# Single mutations in a nanobody against the RNA helicase CshA

## Target, site and starting design

A tyrosine on a surface helix sits near the middle of this site, offering a broad aromatic face that a binder can cover. It belongs to CshA, a DEAD-box ATP-dependent RNA helicase from Eubacteriales, a member of a family that uses ATP to remodel RNA. The binder is a nanobody, a single antibody domain that makes contact mainly through three loops, CDR1 to CDR3.

Target sequence: MKDPVTISIKKEEVTLDTIKQDVVETTDRKKQDALCTVLDQDNPFMAIIFCRTKRRADELEIALYRRGYNCEKIHSDIIQSKRERIMKTFRHGDFQYLIATDVASRGLDISGVSHIYNYDIPESVENYIHRIGRTGRAGEEGYTCLFIDPKDKGMLAEIEKTIKFKIPRRKLD

Starting nanobody sequence: QVQLQESGGGLVQAGGSLRLSCAASGSTVSGRSVTWYRQAPGKQREWVATMGVSGRTVYASSVEGRFTLSRDNAKNTVYLQMNSLKPEDTAVYYCNLWKRGEPYWGQGTQVTVSS

Predicted complex (target, then binder):
Amino acid sequence: MKDPVTISIKKEEVTLDTIKQDVVETTDRKKQDALCTVLDQDNPFMAIIFCRTKRRADELEIALYRRGYNCEKIHSDIIQSKRERIMKTFRHGDFQYLIATDVASRGLDISGVSHIYNYDIPESVENYIHRIGRTGRAGEEGYTCLFIDPKDKGMLAEIEKTIKFKIPRRKLD
Amino acid sequence: QVQLQESGGGLVQAGGSLRLSCAASGSTVSGRSVTWYRQAPGKQREWVATMGVSGRTVYASSVEGRFTLSRDNAKNTVYLQMNSLKPEDTAVYYCNLWKRGEPYWGQGTQVTVSS
């Protein structure tokens, strides 16, 4: 039995042992199809999907609506009262997928989700740890899946080095 | 016990207009994701338009510019205004609402567009 792995970033701690981590190797062009394949296989009660930018979150929201997914986006341009309403409805299970950017998510209470999808690789290892720390709590196992384009291999290597673990590659076929 | 009732369908000539209603009971429409789908005979159900929890509207490319979503909170109803109708728009139109992890569907309203 392995000892718990705890990673401390800027005096915040995240225990990784309760979080199953996967990587899906894809391209930016194929990433939406890859994401939807994973969402169909997993079908979580509720999950967060992280995008790097507001524009990418906007584009993904429309793409997921067109494919019949129940989602809402949140980013910093959304006024506070609307952000609070989105979060309240998410916690109540009134939509399945929250699409967020790193900046917008830091001030939100979104603990207790079962699945984290990193549609875009985070810009730093710190952001990766903060993203995945939203799951795997209160005796429940969490799941995270990172979608990478070949250009992301450098950041992936930095993440794997910091967490001292080579993240398994998930095959969609 | 969320219940949705679609209405406003009918027969209309190409180029005409109809307004569909989705009236809800057992849940508010305000602050909820309400979606219209349609299904023609022998075809899969097709997404038409969504009013998200924030009130933002998004439309399928086939209907954008012709269809408009609106909401009347006092009547607890979402409307789909359909203008410049085409024979391809002929279908049963369904509204859908999510509450507490469960989707709810109406029974549908028939829209028939004659050439």
């Amino acid at each position: 039995m392995k000892d718990p792995v705890t990673i401390s970033i800027k005096k915040e701690e995240v225990t990784l042992d309760t979080i199953k981590q996967d990587v899906v190797e894809t391209t930016d062009r194929k990433k939406q199809d890859a994401l939807c394949t994973v969402l169909d296989q997993d079908n979580p009660f509720m999950a967060i999907i992280f995008c790097r930018t507001k524009r990418r979150a906007d584009e993904l929201e429309i793409a997921l609506y067109r494919r019949g997914y129940n989602c809402e986006k949140i980013h910093s341009d959304i006024i506070q009262s609307k952000r609070e309403r989105i979060m309240k409805t998410f916690r109540h299970g009134d939509f399945q997928y929250l699409i967020a950017t790193d900046v917008a998510s830091r001030g939100l209470d979104i603990s207790g989700v079962s699945h984290i999808y990193n549609y875009d690789i985070p810009e730093s290892v710190e952001n990766y740890i903060h993203r995945i720390g939203r799951t795997g709590r209160a005796g429940e196992e969490g799941y995270t899946c990172l979608f990478i384009d070949p250009k992301d291999k450098g950041m992936l290597a930095e993440i794997e080095k910091t967490i001292k673990f080579k993240i398994p590659r998930r095959k969609l076929d | 016990q969320v219940q949705l009732q679609e209405s406003g369908g009918g027969l209309v000539q190409a180029g005409g207009s109809l307004r569909l209603s989705c009236a809800a009971s057992g849940s508010t429409v305000s602050g909820r994701s309400v979606t219209w789908y349609r299904q023609a005979p022998g075809k899969q159900r097709e997404w038409v338009a969504t009013m998200g929890v924030s009130g933002r509207t998004v439309y399928a490319s086939s209907v954008e510019g012709r269809f408009t979503l609106s909401r009347d909170n006092a009547k607890n109803t979402v409307y789909l205004q359909m203008n410049s109708l085409k024979p391809e728009d002929t279908a049963v139109y369904y509204c859908n609402l999510w509450k507490r992890g469960e989707p709810y569907w109406g029974q549908g309203t028939q829209v028939t567009v004659s050439s």

Both chains are numbered sequentially from the first residue shown, so the nanobody numbers do not follow an antibody scheme.

The tyrosine is target Y65. In the starting model, binder W47 (framework), T50 and V58 (both CDR2) packed against it, with V58 also touching target I62. Binder R56 (CDR2) formed a salt bridge with target E61, although it also lay near the like-charged K73. Binder V53 (CDR2) rested on target E72, I86 and F95, and its backbone hydrogen-bonded to E72. At the other edge, binder R32 (CDR1) paired with target D94, W98 (CDR3) packed on N70, and the backbones of R100 and G101 (CDR3) hydrogen-bonded to the D94 and G93 region.

The structures and the binding outcomes are all computed; no laboratory measurement of affinity supports them. Each mutant was compared with the baseline, the best design so far, and replaced it only if it ranked higher.

## 1. T50→R

The first mutant carried T50→R in CDR2, and its predicted binding was weaker than the baseline's. T50 had packed on target Y65. With R50 the model gave no placement reliable enough to read contacts from. A likely reason is size and charge: a long, charged arginine is a poor substitute for a small side chain resting against an aromatic ring.

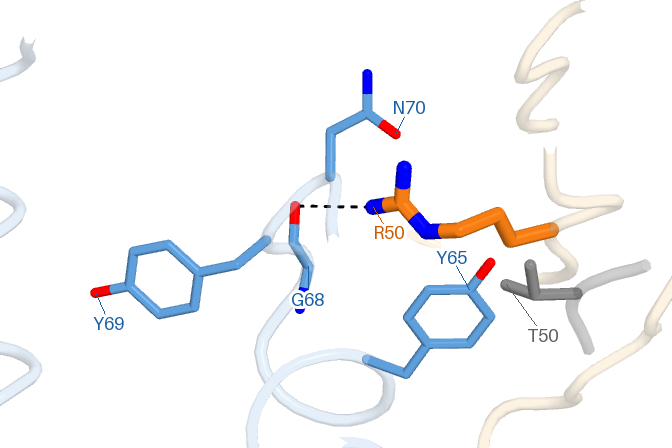
Close-up of T50→R near target Y65, G68, Y69 and N70, with the old side chain in gray, the new one in orange and the target residues in blue. These views use one predicted model apiece and draw its polar contacts as dashes; the text counts only contacts that most of the models share.

## 2. R56→F

R56→F, also in CDR2, reduced predicted binding. R56 had formed a salt bridge with target E61 while sitting close to the like-charged K73. The pose of the F56 mutant was too uncertain to assign new contacts. Phenylalanine has no charge to offer E61, which probably contributed to the loss.

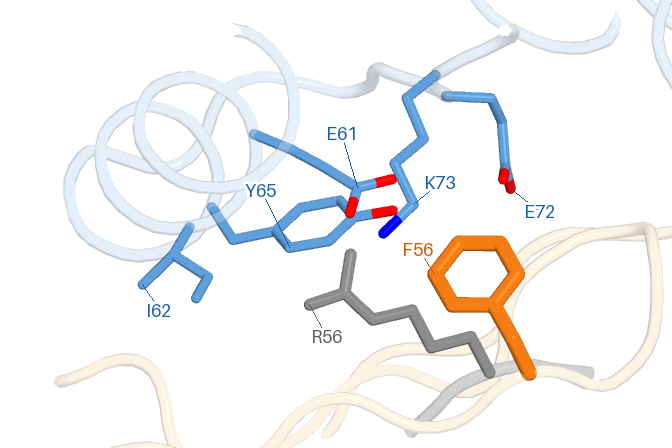
Close-up of R56→F with target E61, I62, Y65, E72 and K73.

## 3. Y59→F

In the Y59→F mutant, predicted binding was essentially unchanged, and the baseline stayed as it was. Y59, near the end of CDR2, had only grazed target R66, and F59 made no lasting contact with the target. The mutation removes just a hydroxyl group, and at a position so marginal to the interface that probably mattered little.

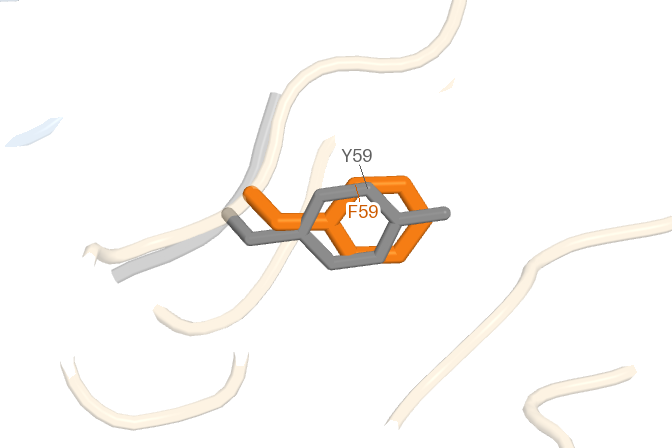
Close-up of Y59→F, where no target residue is close enough to be drawn.

## 4. S54→E

With S54→E in CDR2, predicted binding was much stronger, and E54 entered the baseline. S54 had made only slight contact with target E72, K82 and I86. E54 packed on K82, R85 and I86 and formed a salt bridge with R85, while binder W47 gained packing on I62. The longer side chain probably helped by covering more of this helix; this mutant alone cannot separate that from the effect of its charge.

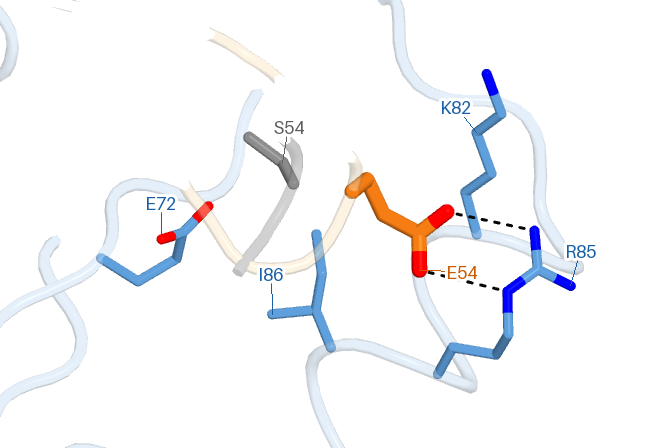
Close-up of S54→E with target E72, K82, R85 and I86.

## 5. T50→S

T50→S ranked lower than the baseline. Both T50 and S50 packed on target Y65, and the backbone of binder R100 even gained a hydrogen bond to the backbone of G93. The listed contacts therefore do not account for the drop. Serine is slightly smaller and less greasy than threonine, which may have weakened the fit against the tyrosine.

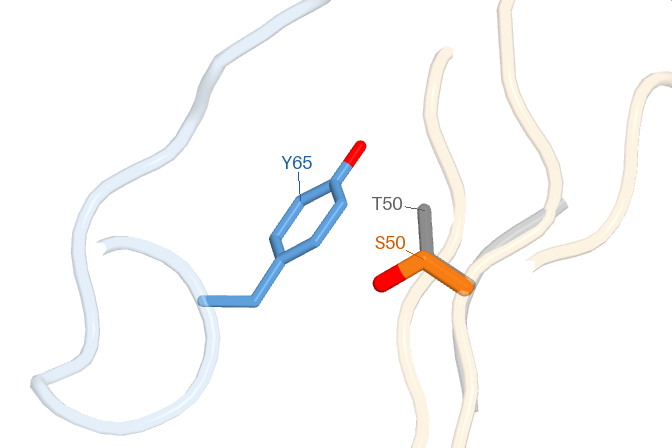
Close-up of T50→S with target Y65.

## 6. S33→V

The S33→V mutant, altered in CDR1, had stronger predicted binding, and V33 joined E54 in the baseline. S33 had merely brushed target N70 and E72, whereas V33 packed on N70 and F95. Binder R32 also gained packing on D94, and the R100 backbone hydrogen-bonded to that of G93. Valine is more hydrophobic than serine, a plausible advantage beside the aromatic ring of F95.

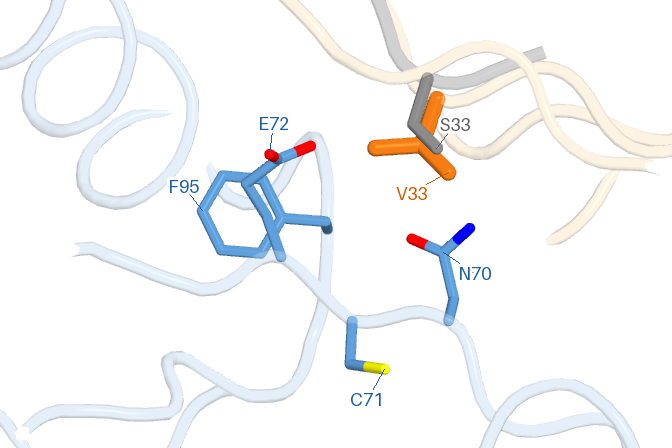
Close-up of S33→V with target N70, C71, E72 and F95.

## 7. V33→R

Predicted binding was much weaker with V33→R. V33 had packed on target N70 and F95; for R33 no trustworthy pose emerged, so its contacts remain unknown. The bulk and charge of arginine probably suited this spot poorly, since it had accommodated a compact hydrophobic side chain.

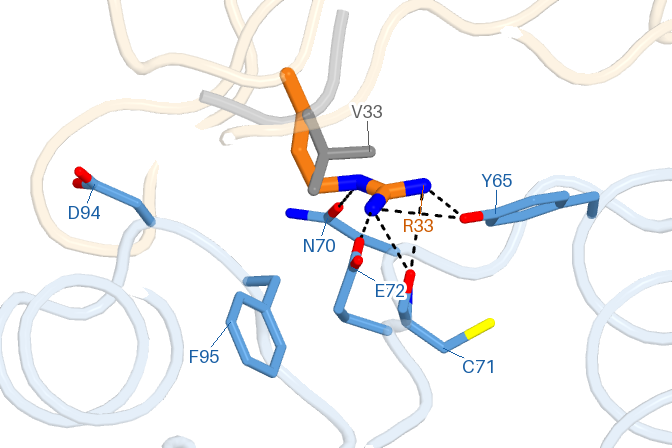
Close-up of V33→R with target Y65, N70, C71, E72, D94 and F95.

## 8. E54→S

E54→S returned the starting residue to position 54, now alongside V33, and the mutant ranked far lower than the baseline. S54 kept packing on target K82 but lost R85 and I86, along with the salt bridge to R85. Binder V53 picked up some packing on R85. The short serine probably could not cover the same stretch of helix.

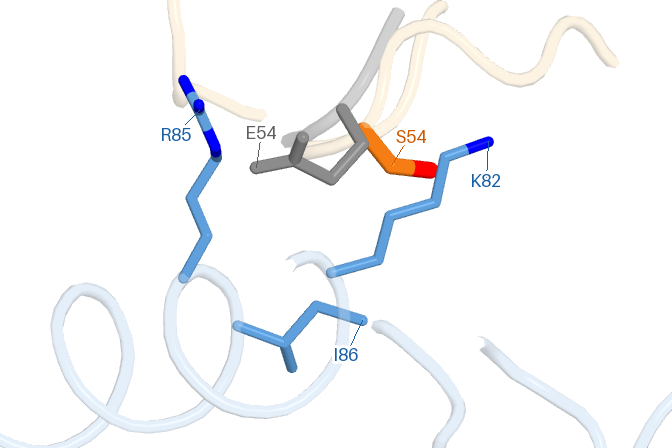
Close-up of E54→S with target K82, R85 and I86.

## 9. R32→K

R32→K in CDR1 improved predicted binding, so K32 joined V33 and E54 in the baseline. Both R32 and K32 packed on target D94 and formed a salt bridge with it. The positive charge opposite the aspartate was thus preserved, but the contacts do not show why lysine ranked higher than arginine.

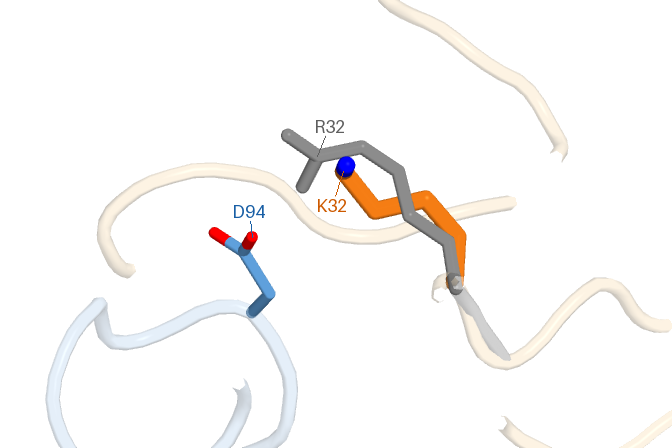
Close-up of R32→K with target D94.

## 10. T50→N

For the T50→N mutant, predicted binding was reduced. N50 still packed on target Y65 and added a hydrogen bond to it, so a count of interactions would not have anticipated this result. Asparagine is more polar than threonine, and the cost of burying that polarity may have outweighed the new bond.

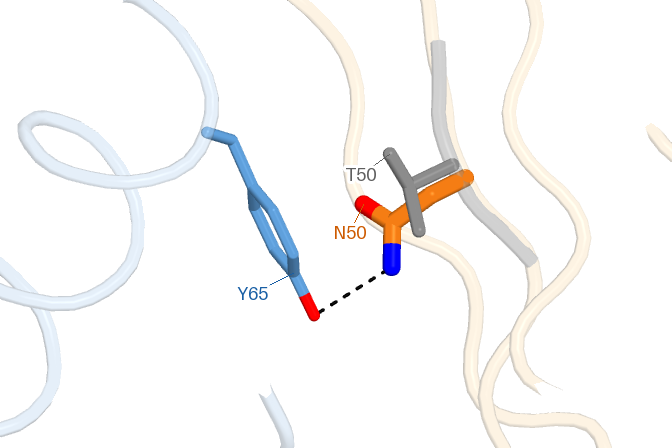
Close-up of T50→N with target Y65.

## 11. V53→I

V53→I, in CDR2, made predicted binding much weaker. I53 kept its backbone hydrogen bond to target E72 and its packing on E72, T89 and F95, but lost contact with I86. The neighboring binder residue E54 stopped packing on I86 as well. Isoleucine is larger than valine, so crowding is a possible cause.

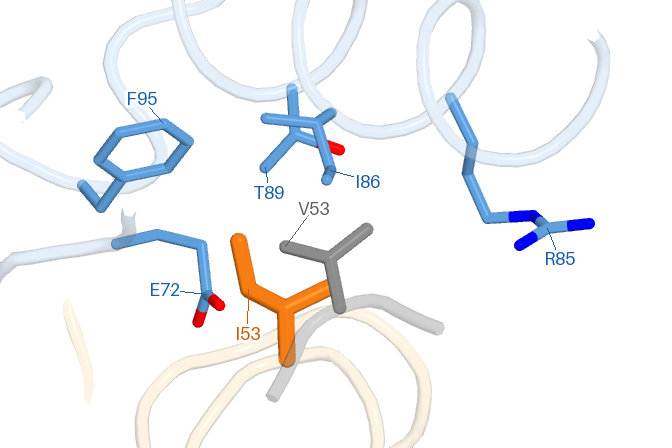
Close-up of V53→I with target E72, R85, I86, T89 and F95.

## 12. R56→L

The R56→L mutant ranked far lower than the baseline. In this baseline, R56 formed salt bridges with both target E61 and E72 and packed on K73, despite the like charge there. L56 packed on Y65 instead. Leucine is uncharged and cannot pair with the two glutamates, and the new hydrophobic contact evidently did not make up for that in the prediction.

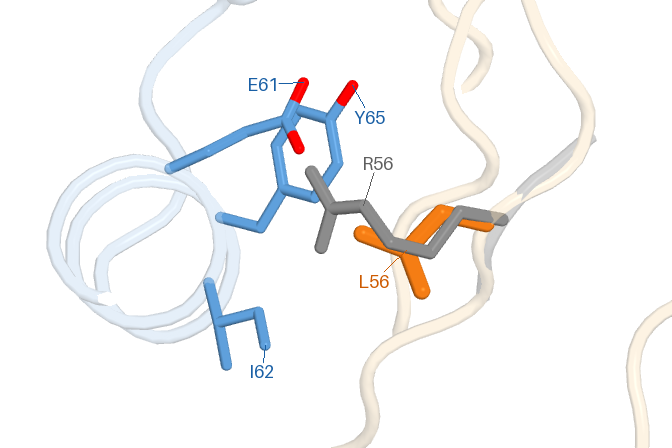
Close-up of R56→L with target E61, I62 and Y65, the old binder laid onto the new pose.

## 13. E54→L

E54→L left predicted binding about the same, and E54 stayed in the baseline. L54 lost the salt bridge to target R85 but still packed on K82, R85 and I86. The shared packing suggests that side-chain reach matters at this position and that a negative charge is not essential.

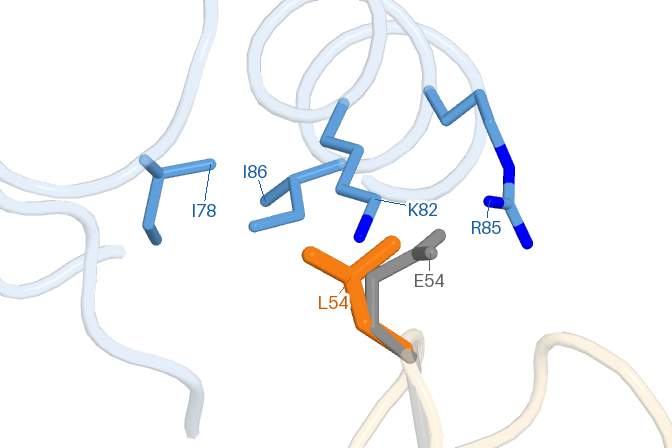
Close-up of E54→L with target I78, K82, R85 and I86.

## 14. E54→S

Here E54→S was modelled again, this time with K32 also present, and predicted binding was weaker. As in the earlier background, S54 packed only on target K82, losing R85 and I86, while binder V53 gained packing on R85. The small side chain again seems to have left part of the helix uncovered.

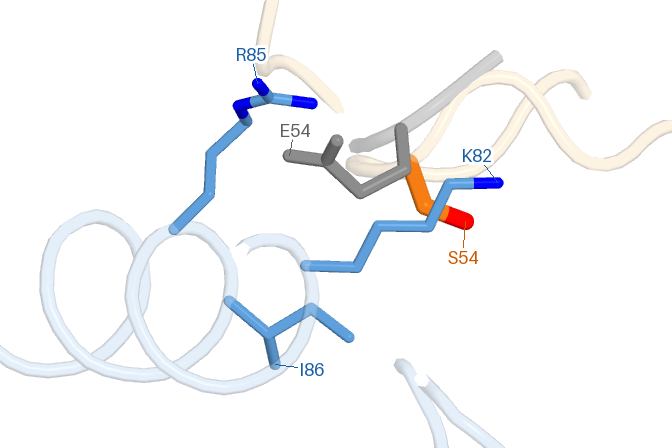
Close-up of E54→S with target K82, R85 and I86.

## 15. V58→K

With V58→K in CDR2, predicted binding was much reduced. V58 had packed on target I62 and Y65, a largely hydrophobic patch. The model could not place K58 with confidence. Putting a charged lysine where a greasy valine had been is the probable problem.

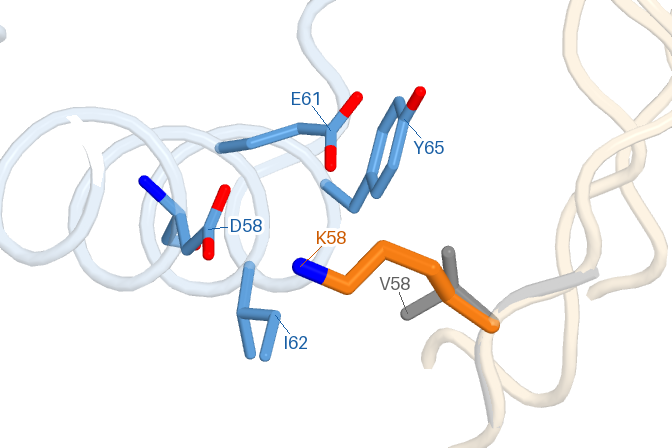
Close-up of V58→K with target D58, E61, I62 and Y65, the mutant laid onto the earlier design's pose.

## 16. V53→N

V53→N ranked far lower than the baseline. N53 retained the backbone hydrogen bond to target E72 and packing on that residue, and it gained a hydrogen bond to T89. It no longer packed on I86, T89 or F95. Polar asparagine is probably a poor replacement for valine beside these hydrophobic neighbors.

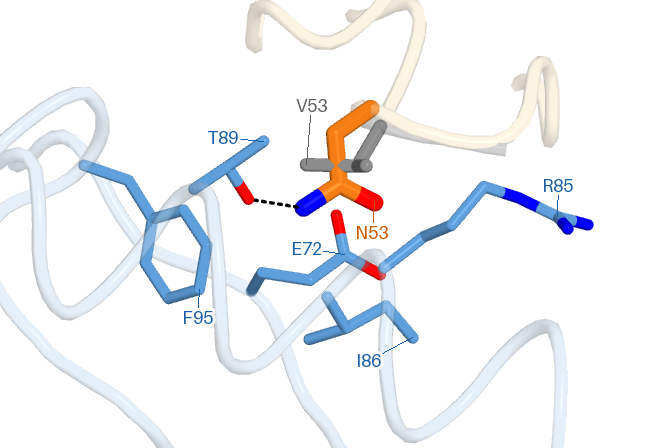
Close-up of V53→N with target E72, R85, I86, T89 and F95.

## 17. R56→S

R56→S weakened predicted binding. The salt bridges from R56 to target E61 and E72 disappeared, as did its packing on K73, and S56 made only a faint contact with E72. Serine is both short and uncharged, so it probably could not replace either interaction.

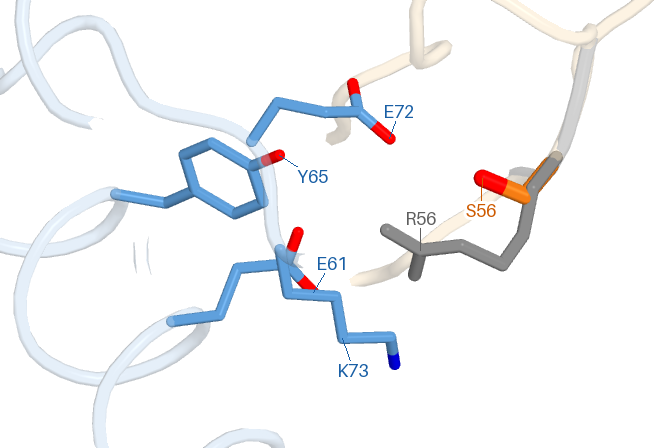
Close-up of R56→S with target E61, Y65, E72 and K73.

## Final design

The best design overall was the baseline carrying R32→K, S33→V and S54→E. It ranked far higher than the starting nanobody, and its interface was modelled with confidence.

Final nanobody sequence: QVQLQESGGGLVQAGGSLRLSCAASGSTVSGKVVTWYRQAPGKQREWVATMGVEGRTVYASSVEGRFTLSRDNAKNTVYLQMNSLKPEDTAVYYCNLWKRGEPYWGQGTQVTVSS

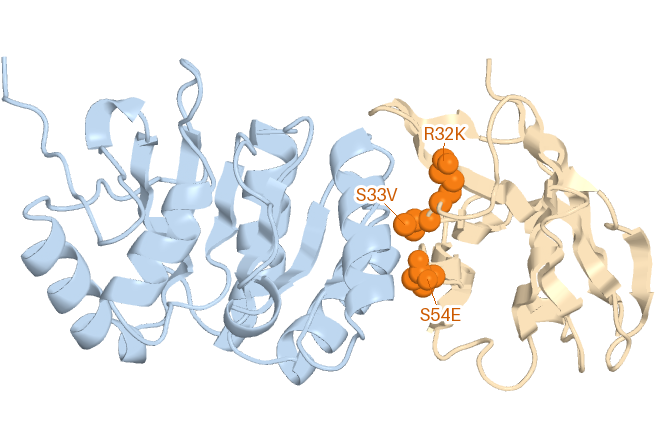
The whole final complex, with the target in pale blue, the binder in pale orange and the side chains that differ from the start as orange spheres.

## What this target wants from a binder

The predictions favor a CDR2 that covers the Y65 helix and reaches the neighboring one. Opposite Y65, position 50 favored threonine over arginine, serine and asparagine, though the contacts explain this preference poorly. Position 58 favored valine over lysine beside I62 and Y65. Position 53 also favored valine: both the larger isoleucine and the polar asparagine ranked far lower.

Position 54 needs a side chain long enough to pack along K82, R85 and I86. Glutamate and leucine ranked about equally, while serine fell short in both backgrounds tested. Position 56 favored arginine, which can pair with E61 and E72; phenylalanine, leucine and serine all ranked lower.

In CDR1, position 33 favored a compact hydrophobic residue near N70 and F95, with valine ahead of serine and far ahead of arginine. Position 32 calls for a positive charge facing D94, with lysine ranked above arginine for reasons the model does not reveal. The CDR3 contacts around N70 and G93 to Q96 were never mutated, so their importance remains untested. On these predictions, the main things to avoid are charge in the hydrophobic patches, short side chains at position 54, and the loss of arginine at position 56.